Target, a carboxymuconolactone decarboxylase family protein from Paraburkholderia bannensis: MQISRMDAGSALISSLYGSSYQDALERLGEIAPHFRDLIVEVIAGTVYTRAQLDQRSRELVAIASLATLGHALPQLKVHVAGALALGWTRSEIVEVLTQVAMHAGFPAARNAIMAAAEVFEAQQILDHKVPQ

Starting minibinder, 89 residues: SRKELVKEVIEEVEEVVEEIEESGLDDDDIPEIVLKYGSKTESAADRTFDNPIVMVAKANFIKASNKAKTKAEFIKATKKLIASLKLLL

Backbone model:
């Protein structure tokens, strides 16, 4: 049975960002259903399902994009935490943010690296104080 | 206060663990457990601030809970989130 792009997008969003993010998208859909549908069906169900780039790598694209915006540091930190959970190392994430300077400038990259450092410190605290 | 909010969130997530244990659901019910109780746990964690410890702990919970194949593995992921939140007290 072929599942719809909406169904594929919804499943992927829950898998990557959790069921609570899916609930937030339903709330967004009450206000702006066309925009919720764009996120779920087109972004998640059509773009993110393509095999040419795996989900782990797509998180780095999100990090670079948010760092370039410069005003989305809270969202950047959420995605840095996600990237760490997907197994990206701190040095790999810093390398991505360093490359952002080439197209978005050093202030944006520096601010992004400093924001990511807050997440790295949190990961280190958790690794030390909350054993596996 | 922040600590009172964190305590409320911890209590809410501890109640989720109790609900799962009392539910009668077993390892064959993992998709239902992840959907229902994962959402409750994640929503509770979202009530805390933009704290990097919570961001990391939630990301770890999402990964671990989505990979859980048994009720015990899901409960372990949930209890690890609780332990992480207690660091904020």
């Amino acid at each position: 049975m072929q599942i719809s792009r909406m169904d594929a997008g919804s499943a992927l969003i829950s898998s990557l960002y959790g069921s609570s993010y899916q609930d937030a998208l339903e709330r967004l859909g009450e206000i702006a259903p066309h925009f919720r549908d764009l996120i779920v069906e087109v972004i998640a169900g059509t773009v993110y399902t393509r095999a040419q780039l795996d989900q782990r790598s797509r998180e780095l694209v999100a990090i670079a994009s948010l760092a370039t915006l410069g005003h989305a540091l809270p969202q950047l930190k959420v995605h840095v935490a996600g990237a760490l959970a997907l197994g990206w190392t701190r040095s790999e994430i810093v390398e991505v943010l360093t490359q952002v300077a080439m197209h978005a400038g050093f202030p944006a990259a520096r601010n992004a690296i400093m924001a990511a450092a807050e997440v790295f410190e949190a990961q280190q605290i958790l690794d030390h104080k909350v054993p596996q | 206060s922040r600590k009172e909010l964190v305590k409320e969130v911890i209590e809410e997530v501890e109640e989720v663990v109790e609900e799962i244990e009392e539910s009668g659901l077993d390892d064959d019910d993992i998709p239902e457990i992840v959907l229902k109780y994962g959402s409750k746990t994640e929503s509770a964690a979202d009530r805390t601030f933009d704290n990097p410890i919570v961001m990391v702990a939630k990301a770890n919970f999402i990964k671990a809970s989505n990979k859980a194949k048994t009720k015990a593995e899901f409960i372990k992921a949930t209890k690890k989130l609780i332990a992480s939140l207690k660091l904020l007290l």

The site was mostly helical and comprised target residues Ser14 to Asp23, a patch from Pro74 to Ala85, and the C-terminal stretch from Glu118 to Gln132. The binder's second helix met the first region, its third helix spanned all three, and its fourth lay against target Lys129 and Val130. All structures and outcomes described here were computed rather than measured, and may not reflect real binding.

## Trial 1: position 52

For the variant with tyrosine in place of binder Pro52, predicted affinity fell sharply relative to the starting design, which remained the current lead. The proline, in the third helix, had rested against target Glu118. No reliable pose was obtained with tyrosine, so poor accommodation of the large ring could only be inferred.

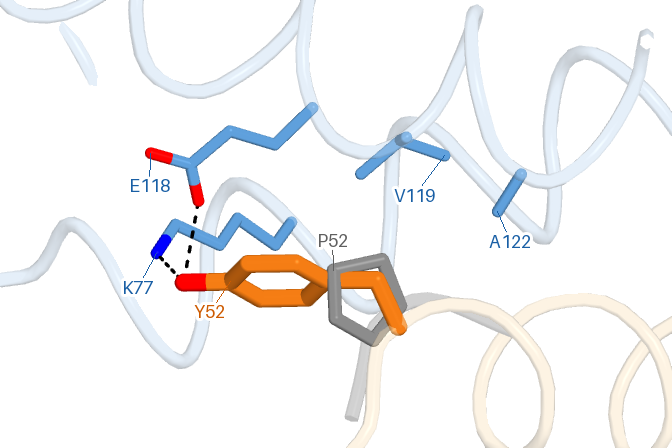
Tyrosine in place of binder Pro52 near target Lys77, Glu118, Val119 and Ala122, with the old side chain gray, the new one orange and target residues blue. In every panel, a dashed line is a polar contact in that particular model; only those that persist from model to model count as bonds in the text.

## Trial 2: position 84

With valine introduced in place of binder Ser84, predicted affinity fell. The serine, in the fourth helix, had only grazed target Leu126 and Val130. Valine packed against Leu126, and binder Glu42 gained a hydrogen bond to target Ser20, but binder Lys58 lost its bond to Ser20 and Lys80 left target Val130. The branched side chain may have shifted the neighboring contacts.

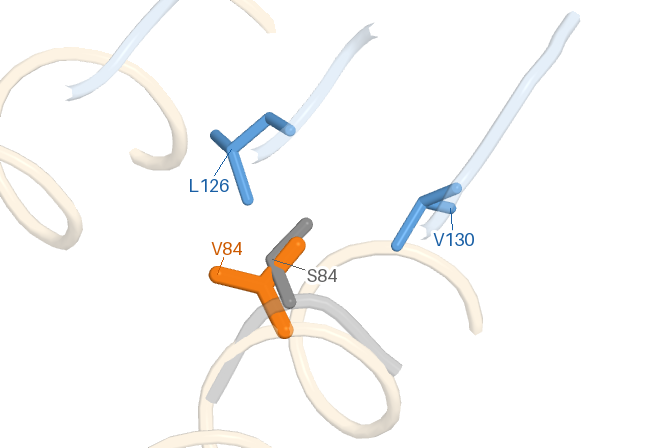
Valine in place of binder Ser84, with target Leu126 and Val130.

## Trial 3: position 84

With tryptophan in place of binder Ser84, the design was predicted to perform far below the current lead. The model could not place this variant with confidence. Together with the valine result, this suggested little spare room beside target Leu126 and Val130.

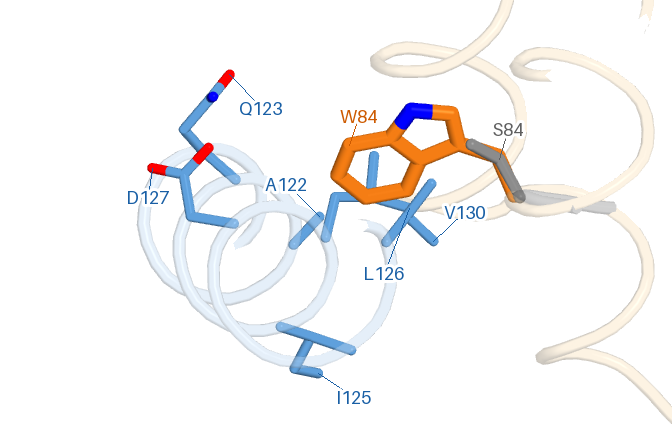
Tryptophan in place of binder Ser84, laid onto the earlier design's pose near target Ile125, Leu126 and Val130.

## Trial 4: positions 58, 76 and 84

For the binder with histidine in place of Lys58 and threonine in place of both Lys76 and Ser84, predicted affinity dropped steeply. The shorter histidine lost the lysine's hydrogen bond to target Ser20, and position 76 had no stable contact in either form. Thr84, branched like valine, packed against target Leu126 while binder Lys80 again left target Val130. The individual contributions could not be separated.

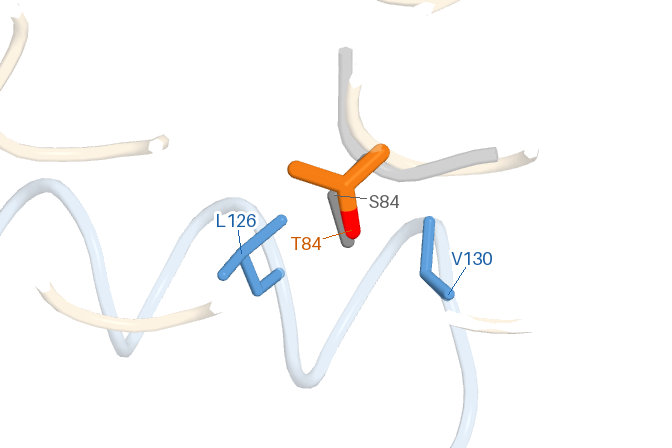
Threonine in place of binder Ser84, with target Leu126 and Val130.

## Trial 5: positions 42, 55 and 57

With arginine introduced in place of binder Glu42, threonine in place of Met55 and valine in place of Ala57, predicted affinity fell greatly. Glu42 had lain against target Gly18 and hydrogen bonded to the backbone of Ser19 and Ser20. Met55 had covered target Lys77 and Val78, and Ala57 had skimmed Leu126. The charge reversal, the shortened nonpolar side chain or the added bulk could each have mattered, but no dependable pose emerged.

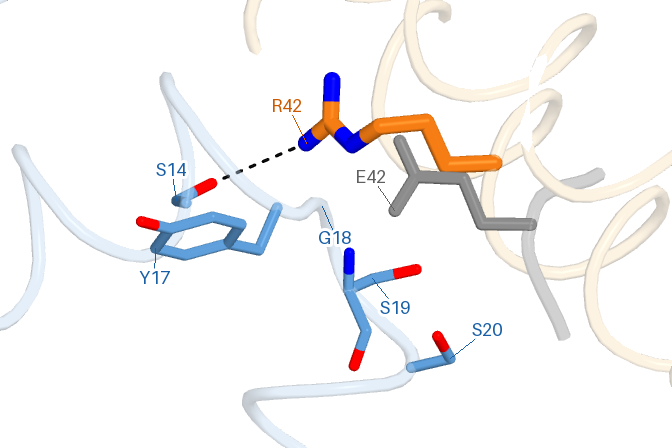
Arginine in place of binder Glu42, near target Gly18, Ser19 and Ser20.

## Trial 6: positions 39, 43 and 58

With asparagine in place of Ser39, leucine in place of Ser43 and glutamine in place of Lys58, the binder was predicted to underperform the current lead. The hydrogen bonds from position 39 to target Asp23 and from position 58 to target Ser20 disappeared. Leu43 found no lasting partner, and binder Ile62 came away from target Gly18. Together, the substitutions appeared to loosen this polar end of the interface.

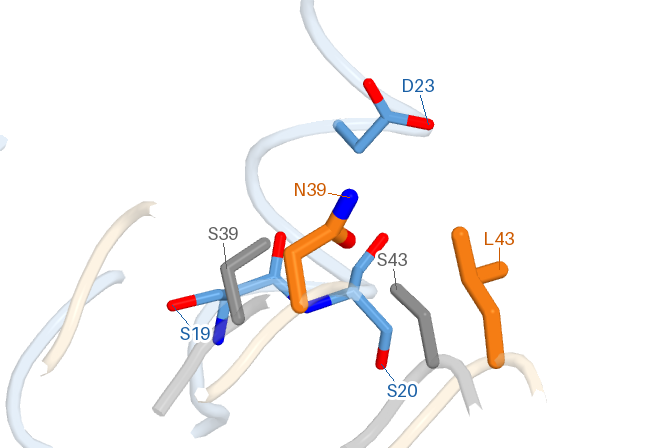
Asparagine in place of binder Ser39 and leucine in place of Ser43, near target Ser19, Ser20 and Asp23.

## Trial 7: positions 62, 83 and 87

For the binder with valine in place of each of Ile62, Ala83 and Leu87, predicted affinity stayed about level, and the current lead was kept. Val62 still packed against target Tyr17 and Gly18, Val83 met Val130 more fully, and Val87 kept Lys129 while exchanging Val130 for Leu126. Nonpolar coverage was thus broadly conserved. Binder Lys58 lost its bond to target Ser20, which therefore seemed dispensable here.

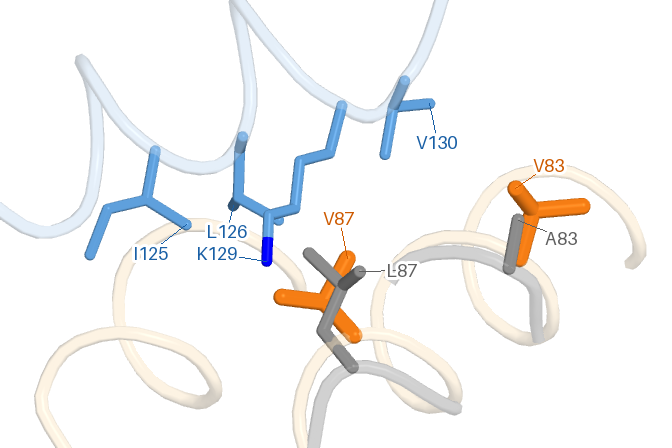
Valine in place of binder Leu87 and Ala83, near target Leu126, Lys129 and Val130.

## Trial 8: position 42

With tryptophan introduced in place of binder Glu42, predicted affinity declined. The ring lay against target Ser15 and made none of the glutamate's bonds to the backbone of Ser19 and Ser20. Binder Ser39 and Lys58 also lost their bonds to target Asp23 and Ser20. A carboxylate can accept hydrogen bonds from backbone amides, a role that neither tryptophan nor the earlier arginine was suited to fill.

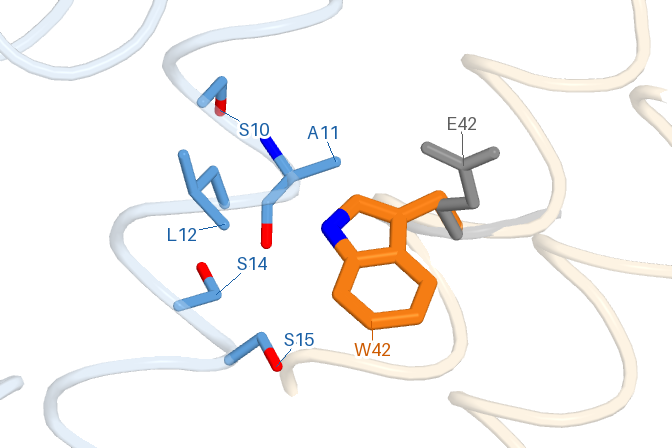
Tryptophan in place of binder Glu42 near target Ser14 and Ser15, with the old binder laid onto the new pose.

## Trial 9: position 87

With phenylalanine in place of Leu87, the binder was predicted to fall short of the current lead. The ring kept target Lys129 but traded Val130 for Ile125, while binder Ser84 settled against target Leu126. As the valine-containing variant had been tolerated, the bulk or rigidity of the ring was a plausible cause.

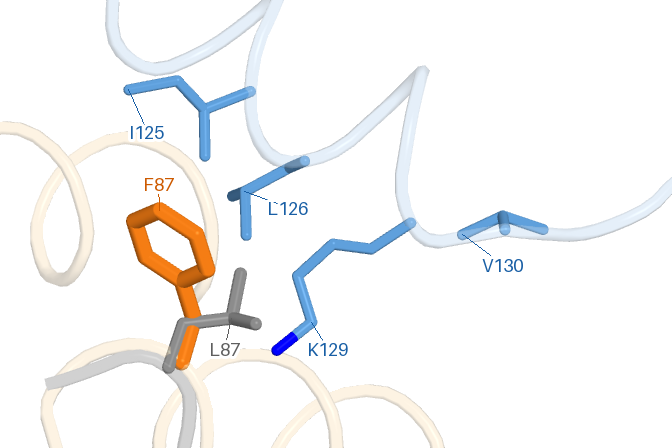
Phenylalanine in place of binder Leu87, near target Ile125, Lys129 and Val130.

## Trial 10: position 60

For the variant with arginine in place of binder Asn60, predicted affinity rose, and it became the current lead. The asparagine, in the third helix, had hardly reached target Ala85. Arginine formed a salt bridge with target Asp127 and packed against Gln132, while binder Ala83 closed onto target Val130. Its length and positive charge probably allowed it to engage a previously unused acidic partner.

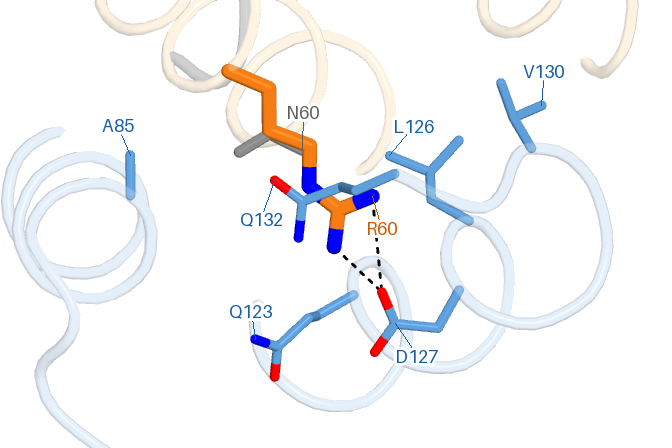
Arginine in place of binder Asn60, near target Ala85, Asp127 and Gln132.

## Trial 11: position 57

With leucine introduced in place of binder Ala57, predicted affinity fell sharply. Leucine packed against target Leu126, which alanine had only brushed. Binder Pro52 gained target Val119, and binder Asp50 paired with target Lys77 but also approached the like-charged Glu118. Binder Lys58 and Ala83 lost target Ser20 and Val130, respectively. Such widespread changes suggested that the extra volume had displaced the third helix.

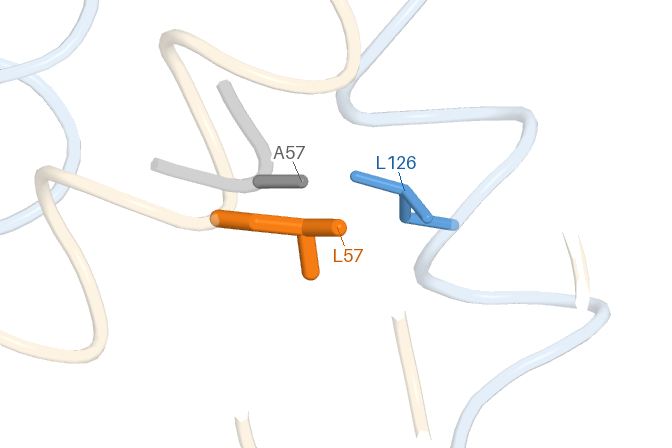
Leucine in place of binder Ala57, with target Leu126.

## Trial 12: position 35

With glutamine in place of Leu35, the binder was predicted to outperform the current lead, and the substitution was carried forward. The leucine, in the second helix, had only marginal contact with target Ser19, and glutamine had no persistent contact. The contacts did not explain the gain, although a polar residue may suit an exposed position.

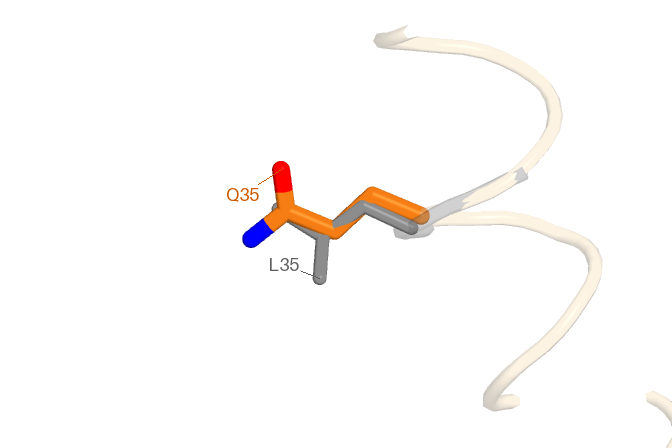
Glutamine in place of binder Leu35, with no target residue close enough to be drawn.

## Trial 13: position 48

For the variant with isoleucine in place of binder Thr48, predicted affinity was essentially unchanged, and the substitution was not retained. Neither residue, in the second helix, engaged the target consistently. Elsewhere, binder Asp50 gained a salt bridge with target Lys77 and binder Lys58 lost its bond to target Ser20, with no evident net effect.

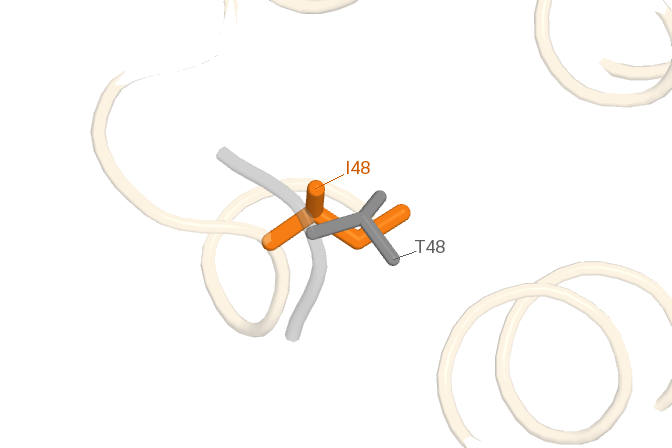
Isoleucine in place of binder Thr48, with no target residue near enough to be drawn.

## Trial 14: positions 43, 59 and 83

With aspartate introduced in place of binder Ser43 and leucine in place of both Ala59 and Ala83, predicted affinity decreased. Asp43 brought a negative charge close to target Asp23. The leucines merely kept the alanines' partners, target Ala81 and Val130, and binder Asn66 lost its bond to the backbone of target Ser15. Repulsion, crowding or both may have been responsible.

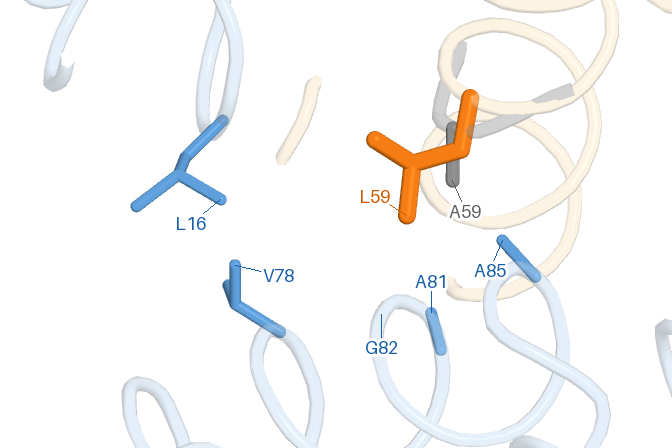
Leucine in place of binder Ala59, near target Val78, Ala81, Gly82 and Ala85.

## Trial 15: position 61

With leucine in place of Phe61, the binder was predicted roughly to match the current lead, which was kept. Although in the third helix, neither side chain made sustained contact with the target, which may explain the tolerance. Binder Glu42 gained packing against target Ser19 without apparent benefit.

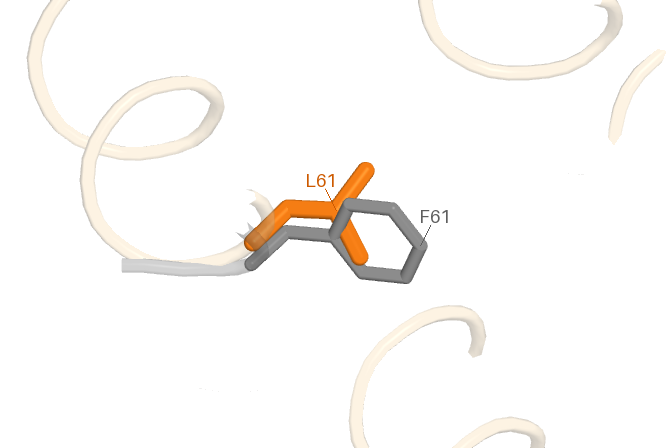
Leucine in place of binder Phe61, with no target residue within drawing range.

## Trial 16: positions 39, 62 and 84

For the binder with alanine in place of Ser39, threonine in place of Ile62 and proline in place of Ser84, predicted affinity fell steeply. Ala39 lost a faint contact with target Ser19, and the polar Thr62 gave up the packing against Tyr17 and Gly18. Pro84 lay against target Leu126 and Val130, but proline can distort a helix. Binder Lys58 lost its bond to target Ser20, and Lys80 lost one that it had by then formed with the backbone of target Pro131. No single cause was isolated.

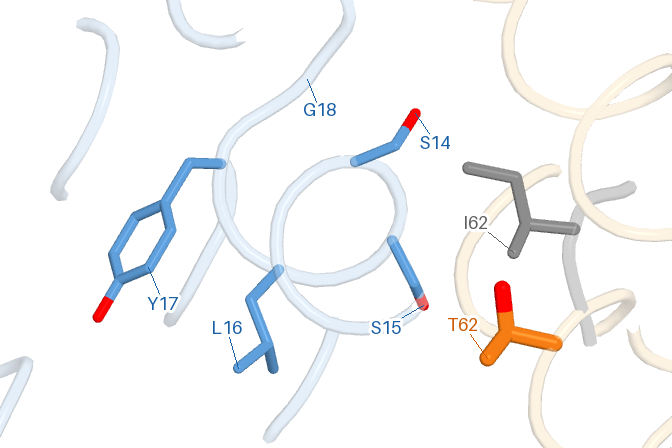
Threonine in place of binder Ile62, near target Ser15, Tyr17 and Gly18.

## Trial 17: positions 49, 74 and 80

With leucine introduced in place of binder Phe49, tyrosine in place of Phe74 and arginine in place of Lys80, predicted affinity rose, and all three entered the current lead. Leu49, in a loop, gave up contact with target Val78, while position 74 remained unengaged. Arg80 kept the backbone bond to target Pro131, added one to Gln132 and packed against Val130 and Gln132. Binder Glu42 also met target Ser19. A guanidinium group suits exposed backbone carbonyls, but its contribution was not tested alone.

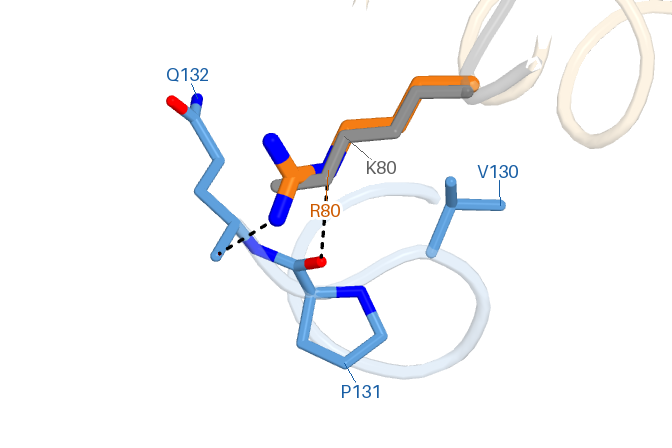
Arginine in place of binder Lys80, with target Val130, Pro131 and Gln132.

## Trial 18: position 57

With glutamate in place of Ala57, the binder was predicted to perform far below the current lead. Like alanine, glutamate only skimmed target Leu126, but binder Ile53, Arg60 and Lys63 lost their packing against target Ile125, Gln132 and Ala85, respectively. Every larger residue tried here accompanied a large predicted loss, suggesting limited space, and a charge beside Leu126 may have added a further cost.

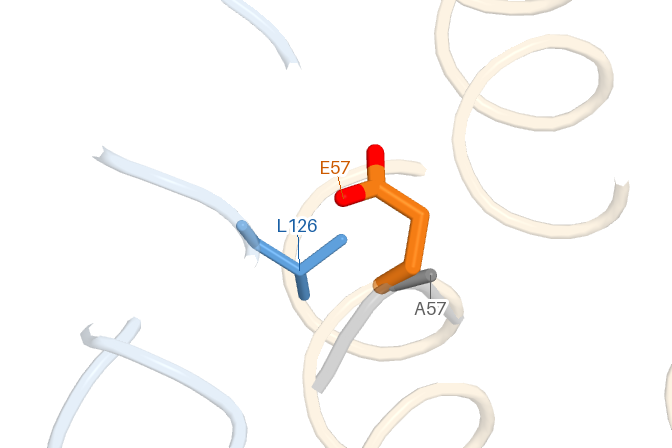
Glutamate in place of binder Ala57, with target Leu126.

## Trial 19: position 87

For the variant with tryptophan in place of binder Leu87, predicted affinity fell. The leucine now packed against target Lys129 alone. Tryptophan added Ile125, and binder Ser84 moved against target Leu126, as it had with phenylalanine. The recurrence suggested that aromatic rings here seated the fourth helix less favorably.

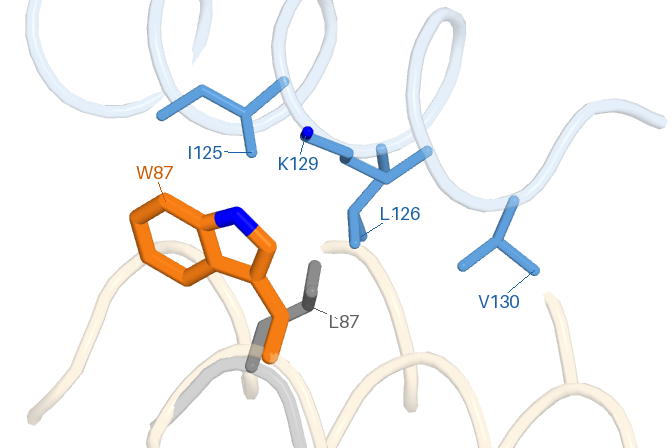
Tryptophan in place of binder Leu87, near target Ile125, Leu126 and Lys129.

## The resulting design

The best design overall came from trial 17: SRKELVKEVIEEVEEVVEEIEESGLDDDDIPEIVQKYGSKTESAADRTLDNPIVMVAKARFIKASNKAKTKAEYIKATKRLIASLKLLL

It carried glutamine in place of Leu35, leucine in place of Phe49, arginine in place of Asn60, tyrosine in place of Phe74 and arginine in place of Lys80. It was predicted to bind far better than the starting design, with a confidently modelled interface.

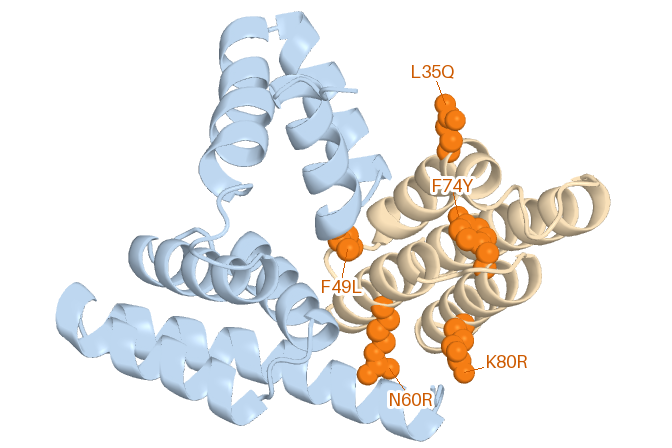
The final complex, with the target pale blue, the binder pale orange and the side chains that differ from the start as orange spheres.

The predictions favored a compact nonpolar center on the third helix. Binder Pro52 lay against target Glu118, Ile53 and Val56 against Leu126, Met55 against Lys77 and Val78, Ala59 against Ala81, and Ile62 against Tyr17 and Gly18. Aliphatic residues at binder positions 83 and 87 extended this packing to target Val130 and Lys129.

Around that center, the predictions favored matched polar groups. Binder Glu42 bonded to the backbone of target Ser19 and Ser20, supported by Ser39 at target Asp23 and by Asp46 and Lys58 at Ser20. Binder Lys63 and Asn66 bonded to the backbone of target Ala85 and Ser15. Long basic side chains suited the target's C-terminal end: Arg60 paired with Asp127, and Arg80, supported only as part of a combination, reached the backbone of Pro131 and Gln132.

The predictions argued against enlarging binder Ala57 or Ser84, against aromatic rings at positions 42, 52 and 87 and, less certainly, against an acid near target Asp23 or a polar residue at position 62. Above all, they favored keeping the side chains at positions 57 and 84 small, since added packing against target Leu126 from either one repeatedly came with weaker predicted binding.